The target is a MoaD/ThiS family protein from Bilophila, or possibly one domain of it. The site combines a face of its strands with neighbouring loops and a short helical stretch near the C-terminus.

Target sequence: MLIEIRRFATLPPHTPENDRLDVAEGTTAGEAMHILNIRSAETLILVNGVHAGPDRILNDGDRLAFVPAAEAANS

Starting binder, a helical miniprotein of 73 residues: SITVRKLKALLKELEGIDPNDPKKIEGVIKKLSKVLAKAWGVTEQEAFDFTMDVAPTKYQPASLLKALIQRFQ

The predicted pose of the binder on its target:
């Protein structure tokens, strides 16, 4: 199944990156995060714009976004 | 923290806005983007563009705000 991926670009300009991930049916958001090598401790998961946990089962065509949830070192 | 206080104030502001008034909701997202720009080390425009892309302008920025408040506490 194809999952739409949205994550923050790590280089300037920091624009959203769009990608697609082909995963098996029954794949969870946390499993997709591991496939993408994204750190879960400092990242929020959104599924179709709604905050979800790593156990959230994904459906074909879901929009999976990873949002930074850590403050910069100077906060 | 100061960041948590700002996020809580924005959530309260958002909860008082008519969900059928997308201009007022966008105004809260602009304020949120200023807070997030500092936290992420990016420009306000970059934070706004990402936020609008991942939490579509319908009625979902409250879910993002609640999650951020929980993470920053």
């Amino acid at each position: 199944m194809l999952i739409e991926i949205r994550r923050f670009a790590t280089l300037p300009p920091h624009t959203p990156e769009n990608d697609r991930l082909d995963v098996a049916e029954g794949t969870t958001a946390g499993e997709a995060m591991h496939i993408l090598n994204i750190r879960s401790a400092e990242t929020l998961i959104l599924v179709n714009g709604v905050h979800a946990g790593p156990d959230r089962i994904l459906n074909d065509g879901d929009r999976l976004a990873f949002v930074p949830a850590a403050e910069a070192a100077n906060s | 923290s100061i960041t948590v206080r700002k996020l809580k104030a924005l959530l309260k502001e958002l909860e008082g806005i008519d969900p059928n008034d997308p201009k007022k909701i966008e105004g809260v997202i602009k304020k949120l983007s200023k807070v997030l720009a500092k936290a992420w080390g990016v420009t306000e425009q970059e934070a706004f563009d990402f936020t609008m892309d991942v939490a579509p302008t319908k009625y979902q920025p409250a879910s993002l705000l609640k999650a951020l408040i929980q993470r920053f506490q």

Every structure and binding effect described here is computed rather than measured. Each candidate is compared with the parent sequence, meaning the best design so far.

## Candidate 1: position 53

Problem: In binder helix 3, Asp53 forms salt bridges with the target's Arg6 and Arg63 and touches its Pro16. What does D53Y do?

Solution: It is expected to reduce affinity sharply, and no reliable binding pose emerges. A bulky, neutral ring probably suits these arginines much less than a small carboxylate does.

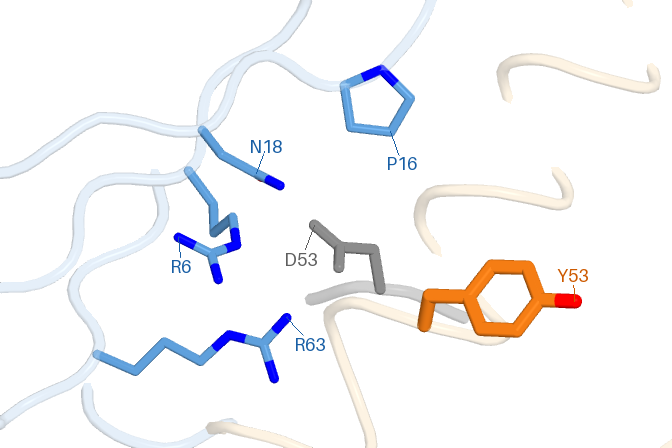
D53Y laid onto the parent's pose, with the old side chain gray, the new one orange and target Arg6, Pro16 and Arg63 blue. Here and below, any dashes link polar atoms that lie close in one sampled model; the discussion ignores those that don't recur across predictions.

## Candidate 2: positions 53 and 64

Problem: Binder Leu64, in helix 4, rests on target Leu46 and Val67. What happens when L64P accompanies D53K, beside the two arginines?

Solution: The pair is predicted to be very harmful, leaving the pose uncertain. Lysine could repel the arginines and proline could disrupt the helix, but their effects cannot be separated.

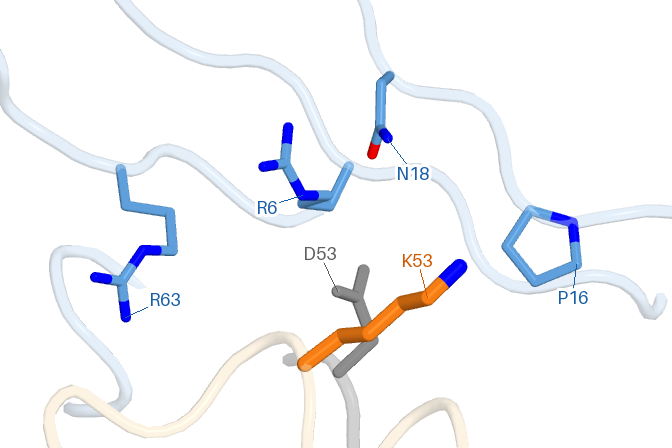
D53K near target Arg6, Pro16 and Arg63.

## Candidate 3: position 68

Problem: Binder Leu68, in helix 4, lies against target Leu44. How does L68S fare?

Solution: It is expected to reduce affinity, with no dependable pose. Serine is probably too small and polar to cover the target's leucine.

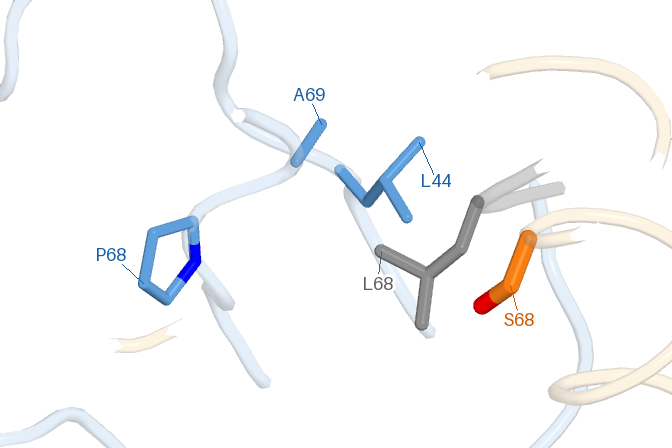
L68S near target Leu44, Pro68 and Ala69.

## Candidate 4: position 68

Problem: L68E puts a longer, charged side chain at the contact with target Leu44. What follows?

Solution: This substitution is predicted to be harmful, and the pose is again unresolved. Burying a charge against a hydrocarbon side chain is likely to be costly.

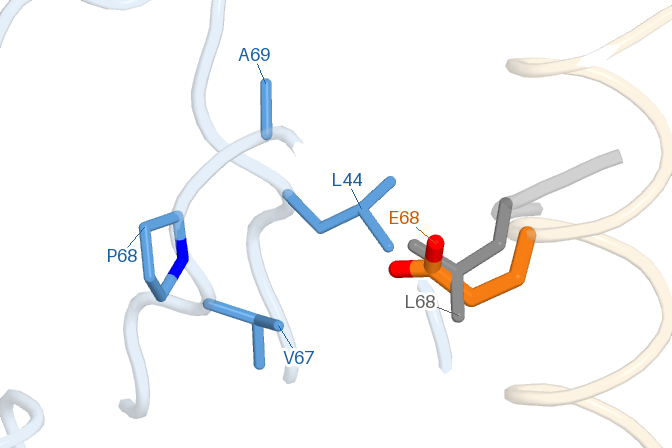
L68E near target Leu44, Val67 and Pro68.

## Candidate 5: position 72

Problem: Near the end of binder helix 4, Phe72 touches target Ala69, Ala70 and Glu71. What is the effect of F72T?

Solution: It is predicted to be harmless, though the parent stays. Threonine only grazes target Glu71, and three hydrogen bonds from other binder residues disappear. These peripheral contacts seem to contribute little.

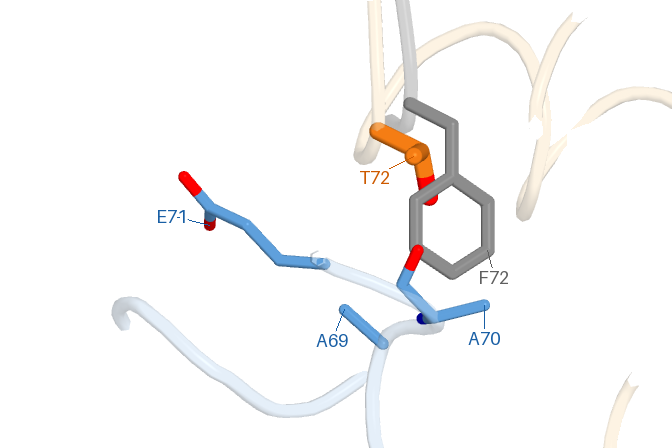
F72T near target Ala69, Ala70 and Glu71.

## Candidate 6: positions 46 and 53

Problem: Glu46, in binder helix 3, touches target His14 and hydrogen-bonds to its backbone. How does E46Y fare together with D53N, which removes the charge facing the arginines?

Solution: Predicted affinity is about unchanged, and neither substitution is kept. Binder Tyr46 meets target Phe8 and bonds to the backbone of target Ala9, while binder Asn53 hydrogen-bonds to target Arg6 and Arg63. A small neutral hydrogen bonder may suffice at 53, although the tyrosine could be offsetting a loss.

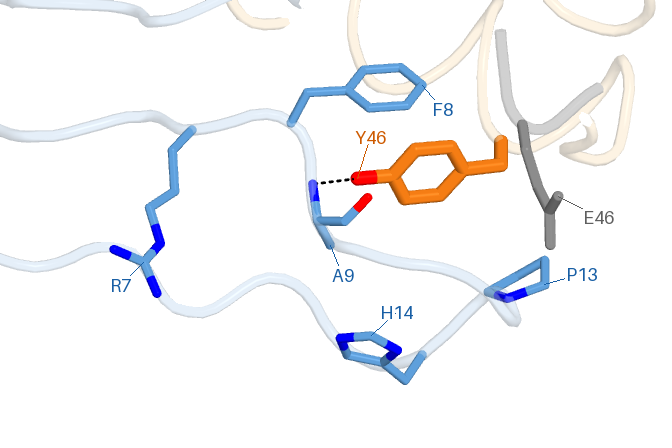
E46Y near target Phe8, Ala9 and His14.

## Candidate 7: position 63

Problem: Binder Ser63, in helix 4, hydrogen-bonds to the backbone of target His51. What does S63A do?

Solution: It is predicted to be harmless but brings no gain, so serine remains. Alanine makes no lasting target contact, suggesting that the bond is dispensable.

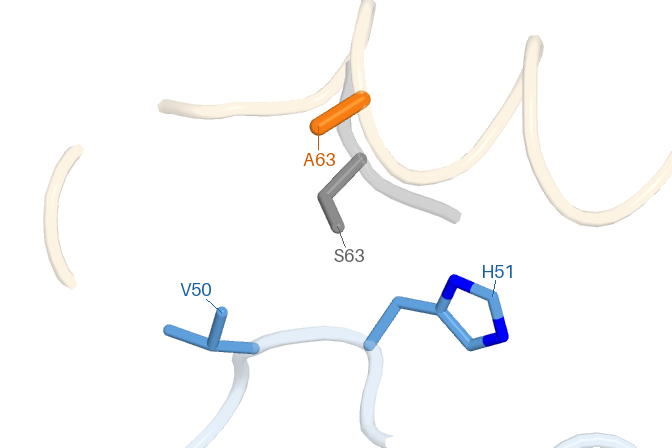
S63A near target Val50 and His51.

## Candidate 8: positions 40 and 72

Problem: Trp40, in binder helix 2, contacts target Phe8, Val67 and Pro68, bonding to the last one's backbone. What happens when W40Y joins F72A, which removes the ring beside target residues 69 to 71?

Solution: The pair is expected to enhance affinity and becomes the parent sequence. The pose shifts, and binder Tyr40 keeps the hydrogen bond while touching target Phe8, Ala9, Pro68, Ala69, Ala70 and Ala73. Binder Ala72 has no stable contact, but binder Leu36 and Ala47 now reach target Phe8, and binder Val42 reaches target Ala9. The smaller side chains may allow closer seating, though neither substitution can be credited alone.

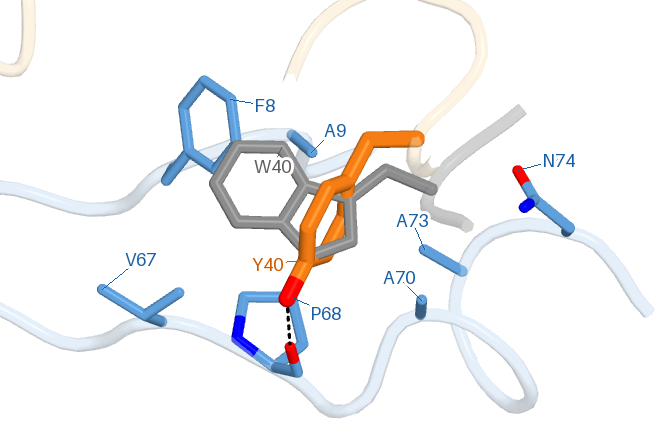
W40Y near target Phe8, Ala9, Pro68 and Ala70.

## Candidate 9: position 40

Problem: Binder Tyr40 hydrogen-bonds to the backbone of target Pro68. What comes of removing its hydroxyl with Y40F?

Solution: The change is predicted to be harmful. Phenylalanine touches only target Phe8, Pro68 and Ala70, and the bond is gone, as are two from binder Arg71. A wholly nonpolar side chain may sit poorly beside this stretch of backbone.

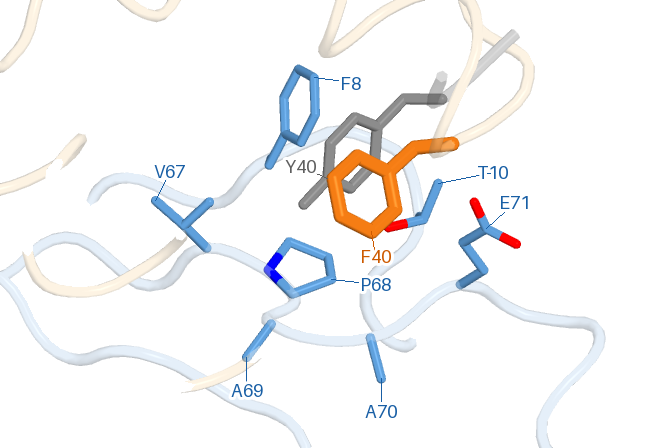
Y40F near target Phe8, Pro68 and Ala70.

## Candidate 10: position 53

Problem: Binder Asp53 now pairs with target Arg6, and its backbone bonds to target Arg63. How does D53P fare?

Solution: A large drop in affinity is expected, with no trustworthy pose. Proline offers no polar side chain to the arginines and probably distorts helix 3.

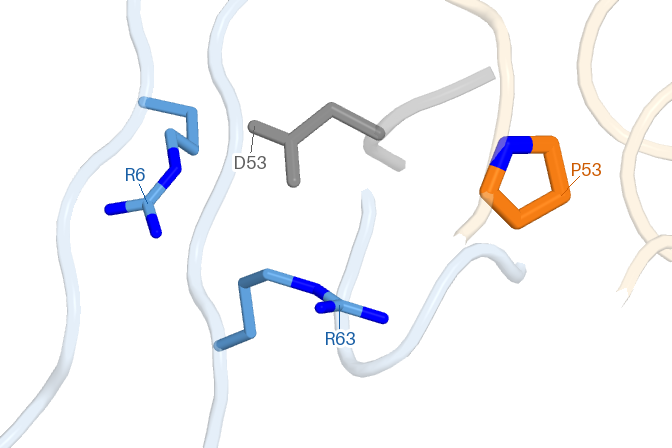
D53P laid onto the parent's pose, near target Arg6 and Arg63.

## Candidate 11: position 40

Problem: Y40D replaces the binder ring that spans target Phe8, Ala9 and residues from Pro68 to Ala73 with a short acid. What is the result?

Solution: It is predicted to be harmless, and the parent stands. Aspartate touches just target Phe8 and Pro68, without tyrosine's hydrogen bond. The contacts do not explain why it fares better than phenylalanine, though polarity may help.

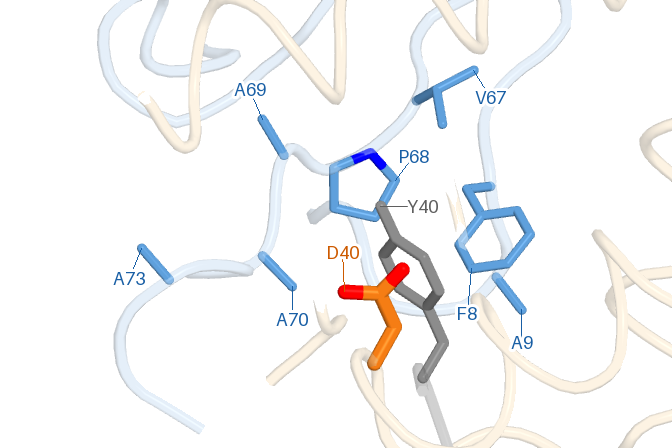
Y40D near target Phe8, Pro68 and Ala70.

## Candidate 12: position 71

Problem: Arg71, in binder helix 4, bonds to the backbone of target Glu42, Val67 and Pro68 and touches target Leu44 and Ala69. What does R71M do?

Solution: Little change in affinity is expected, and arginine is retained. Methionine loses the hydrogen bonds but preserves both packing contacts, which appear sufficient in this parent.

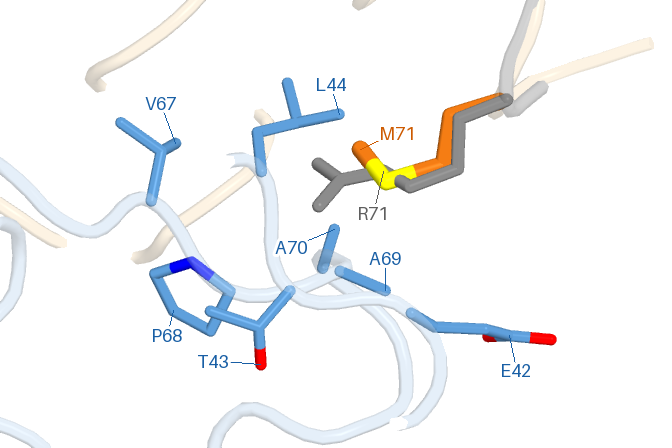
R71M near target Glu42, Leu44, Val67, Pro68 and Ala69.

## Candidate 13: position 36

Problem: Leu36, in binder helix 2, leans on target Phe8. How does its isomer fare in L36I?

Solution: The swap is expected to reduce affinity. Isoleucine still reaches Phe8, but binder Tyr40 and Val42 lose target Ala9. Branching close to the backbone may disturb the fit of these neighbours.

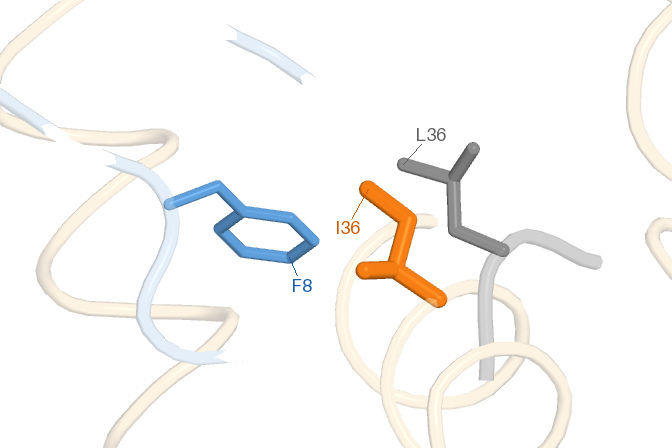
L36I beside target Phe8.

## Candidate 14: position 40

Problem: Y40T puts a small hydroxyl-bearing residue where tyrosine covers target Phe8, Pro68 and nearby alanines. What follows?

Solution: The predicted effect is neutral, so tyrosine stays. The pose shifts, and threonine contacts only target Phe8 and Pro68. Tyrosine, aspartate and threonine all carry a polar group that phenylalanine lacks, which may matter more here than size.

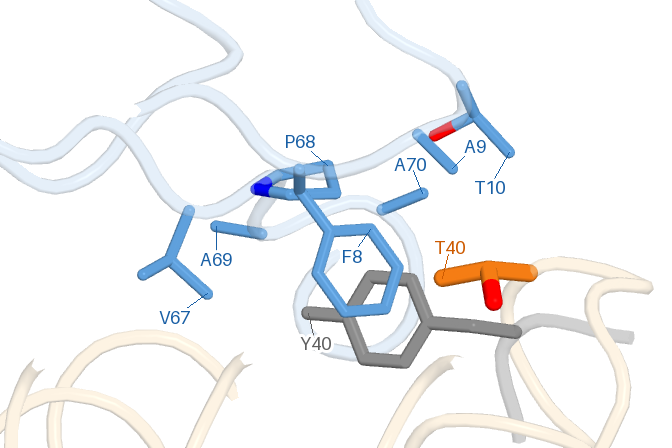
Y40T near target Phe8, Pro68 and Ala70.

## Candidate 15: position 47

Problem: Ala47, in binder helix 3, touches target Phe8. What is the effect of A47Y?

Solution: It is predicted to be harmful. Tyrosine also touches Phe8, but binder Leu36 loses that contact, and binder Tyr40 and Val42 lose target Ala9. The added bulk probably crowds them away.

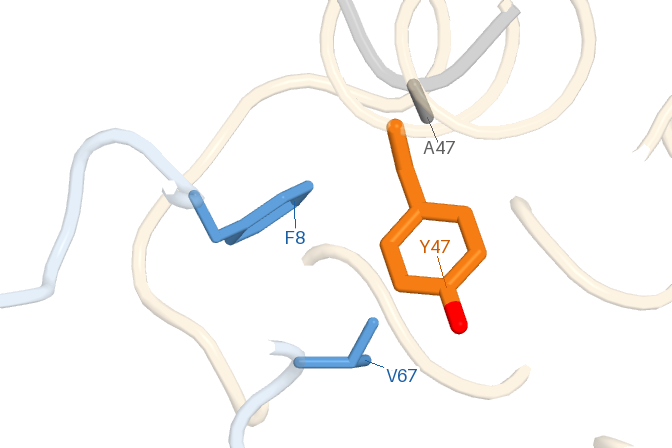
A47Y near target Phe8 and Val67.

## Candidate 16: position 68

Problem: L68I keeps a hydrophobic side chain at the binder's contact with target Leu44. How does it fare?

Solution: Affinity is expected to fall. The contact survives, although binder Arg71 loses its bond to the backbone of target Val67. Alongside the serine and glutamate results, this suggests that leucine's shape matters as well as its hydrophobicity.

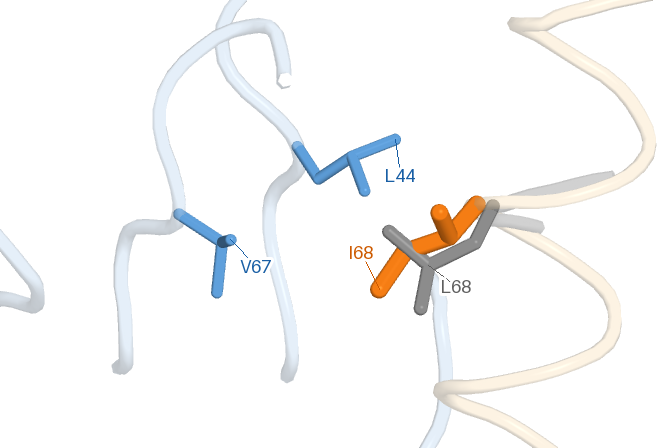
L68I near target Leu44 and Val67.

## Candidate 17: position 51

Problem: Thr51, in binder helix 3, makes no consistent contact with the target. What does T51Q do?

Solution: It is expected to enhance affinity greatly, giving a new parent sequence. Glutamine makes no consistent contact either. However, binder Val54 moves from target Arg6 to Leu46 and Gly49, binder Ala55 reaches target Asn48, and binder Gln60 loses target Asn48 and Gly49. Glutamine favors helices more than threonine does, so the benefit may come indirectly through helix 3.

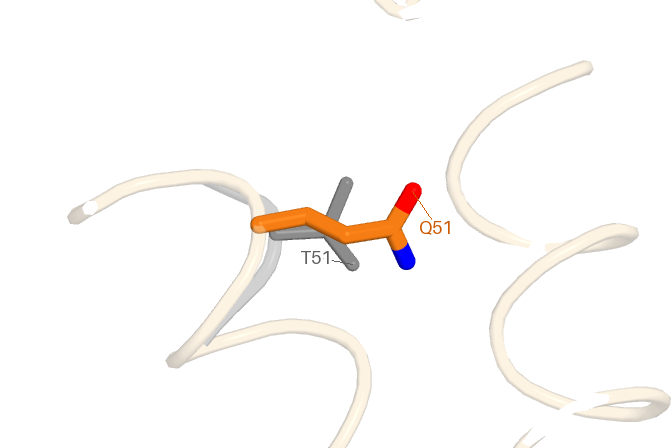
T51Q, with no target residue close enough to draw.

## Candidate 18: position 71

Problem: In this parent, binder Arg71 makes the same three bonds to the target backbone and lies against target Glu42 and Leu44. How does R71M fare here?

Solution: This time it is predicted to be harmful. Methionine again touches target Leu44 and Ala69 without hydrogen bonding. Arginine's value seems to depend on the surrounding sequence, though the contacts do not clearly show why.

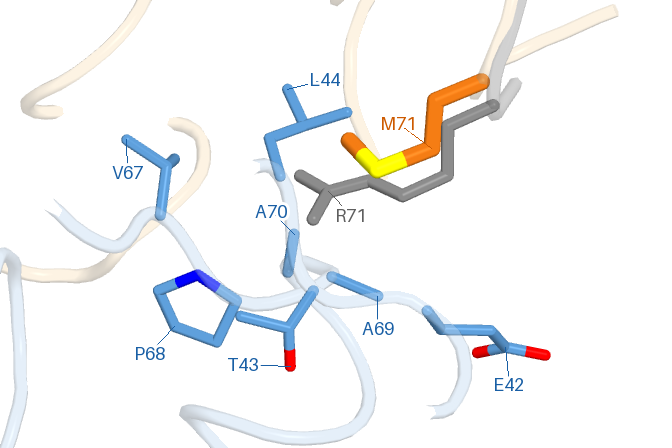
R71M near target Glu42, Leu44, Val67, Pro68 and Ala69.

## Candidate 19: position 61

Problem: Pro61, early in binder helix 4, has no persistent target contact. What comes of P61L?

Solution: It is predicted to be helpful and is carried forward. Leucine also stays off the target, but binder Gln60 regains target Asn48 and Gly49, and binder Val54 returns to target Arg6 at the expense of Leu46 and Gly49. Removing proline may let the start of the helix settle differently.

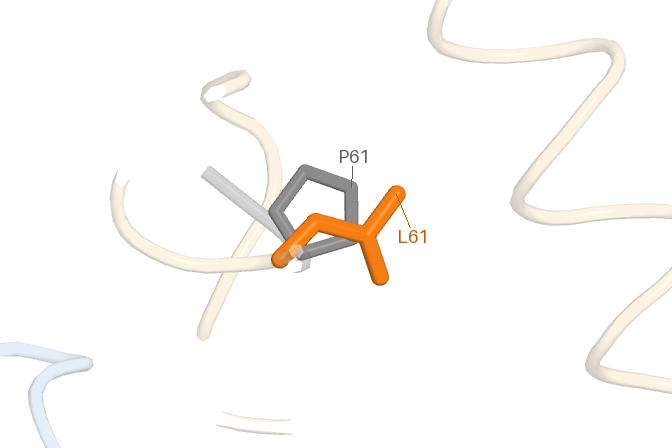
P61L, with no target residue close enough to draw.

## The resulting design

The best design is candidate 19, carrying W40Y, T51Q, P61L and F72A. Its interface is modelled with confidence, and its predicted binding is far better than that of the starting binder.

Final sequence: SITVRKLKALLKELEGIDPNDPKKIEGVIKKLSKVLAKAYGVTEQEAFDFQMDVAPTKYQLASLLKALIQRAQ

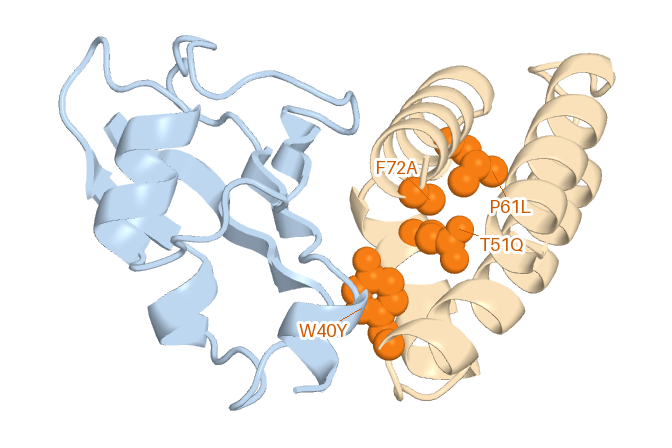
The final complex, with the target pale blue, the binder pale orange and side chains that differ from the start as orange spheres.

## What this target wants

The predictions favor a close nonpolar fit around target Phe8, supplied by binder Leu36, Val42, a small Ala47 and Phe50, the last of which was never varied. Position 40 does well with tyrosine and tolerates aspartate or threonine, but phenylalanine is disfavored. Target Leu44 and Leu46 form another hydrophobic patch, covered by binder Leu64, Ala67 and Leu68. At 68, leucine is preferred to serine, glutamate and even isoleucine.

Among polar contacts, the predictions favor aspartate at binder position 53, facing target Arg6 and Arg63, with asparagine a possible alternative. Arginine is the safer choice at 71, where it bonds to the target backbone. The hydroxyl at 63 and the ring at 72 appear optional, while glutamine at 51 and leucine at 61 are favored without touching the target.

The changes to avoid, by these predictions, are extra bulk at 47, isoleucine at 36, tyrosine or proline at 53, and the combination of lysine at 53 with proline at 64.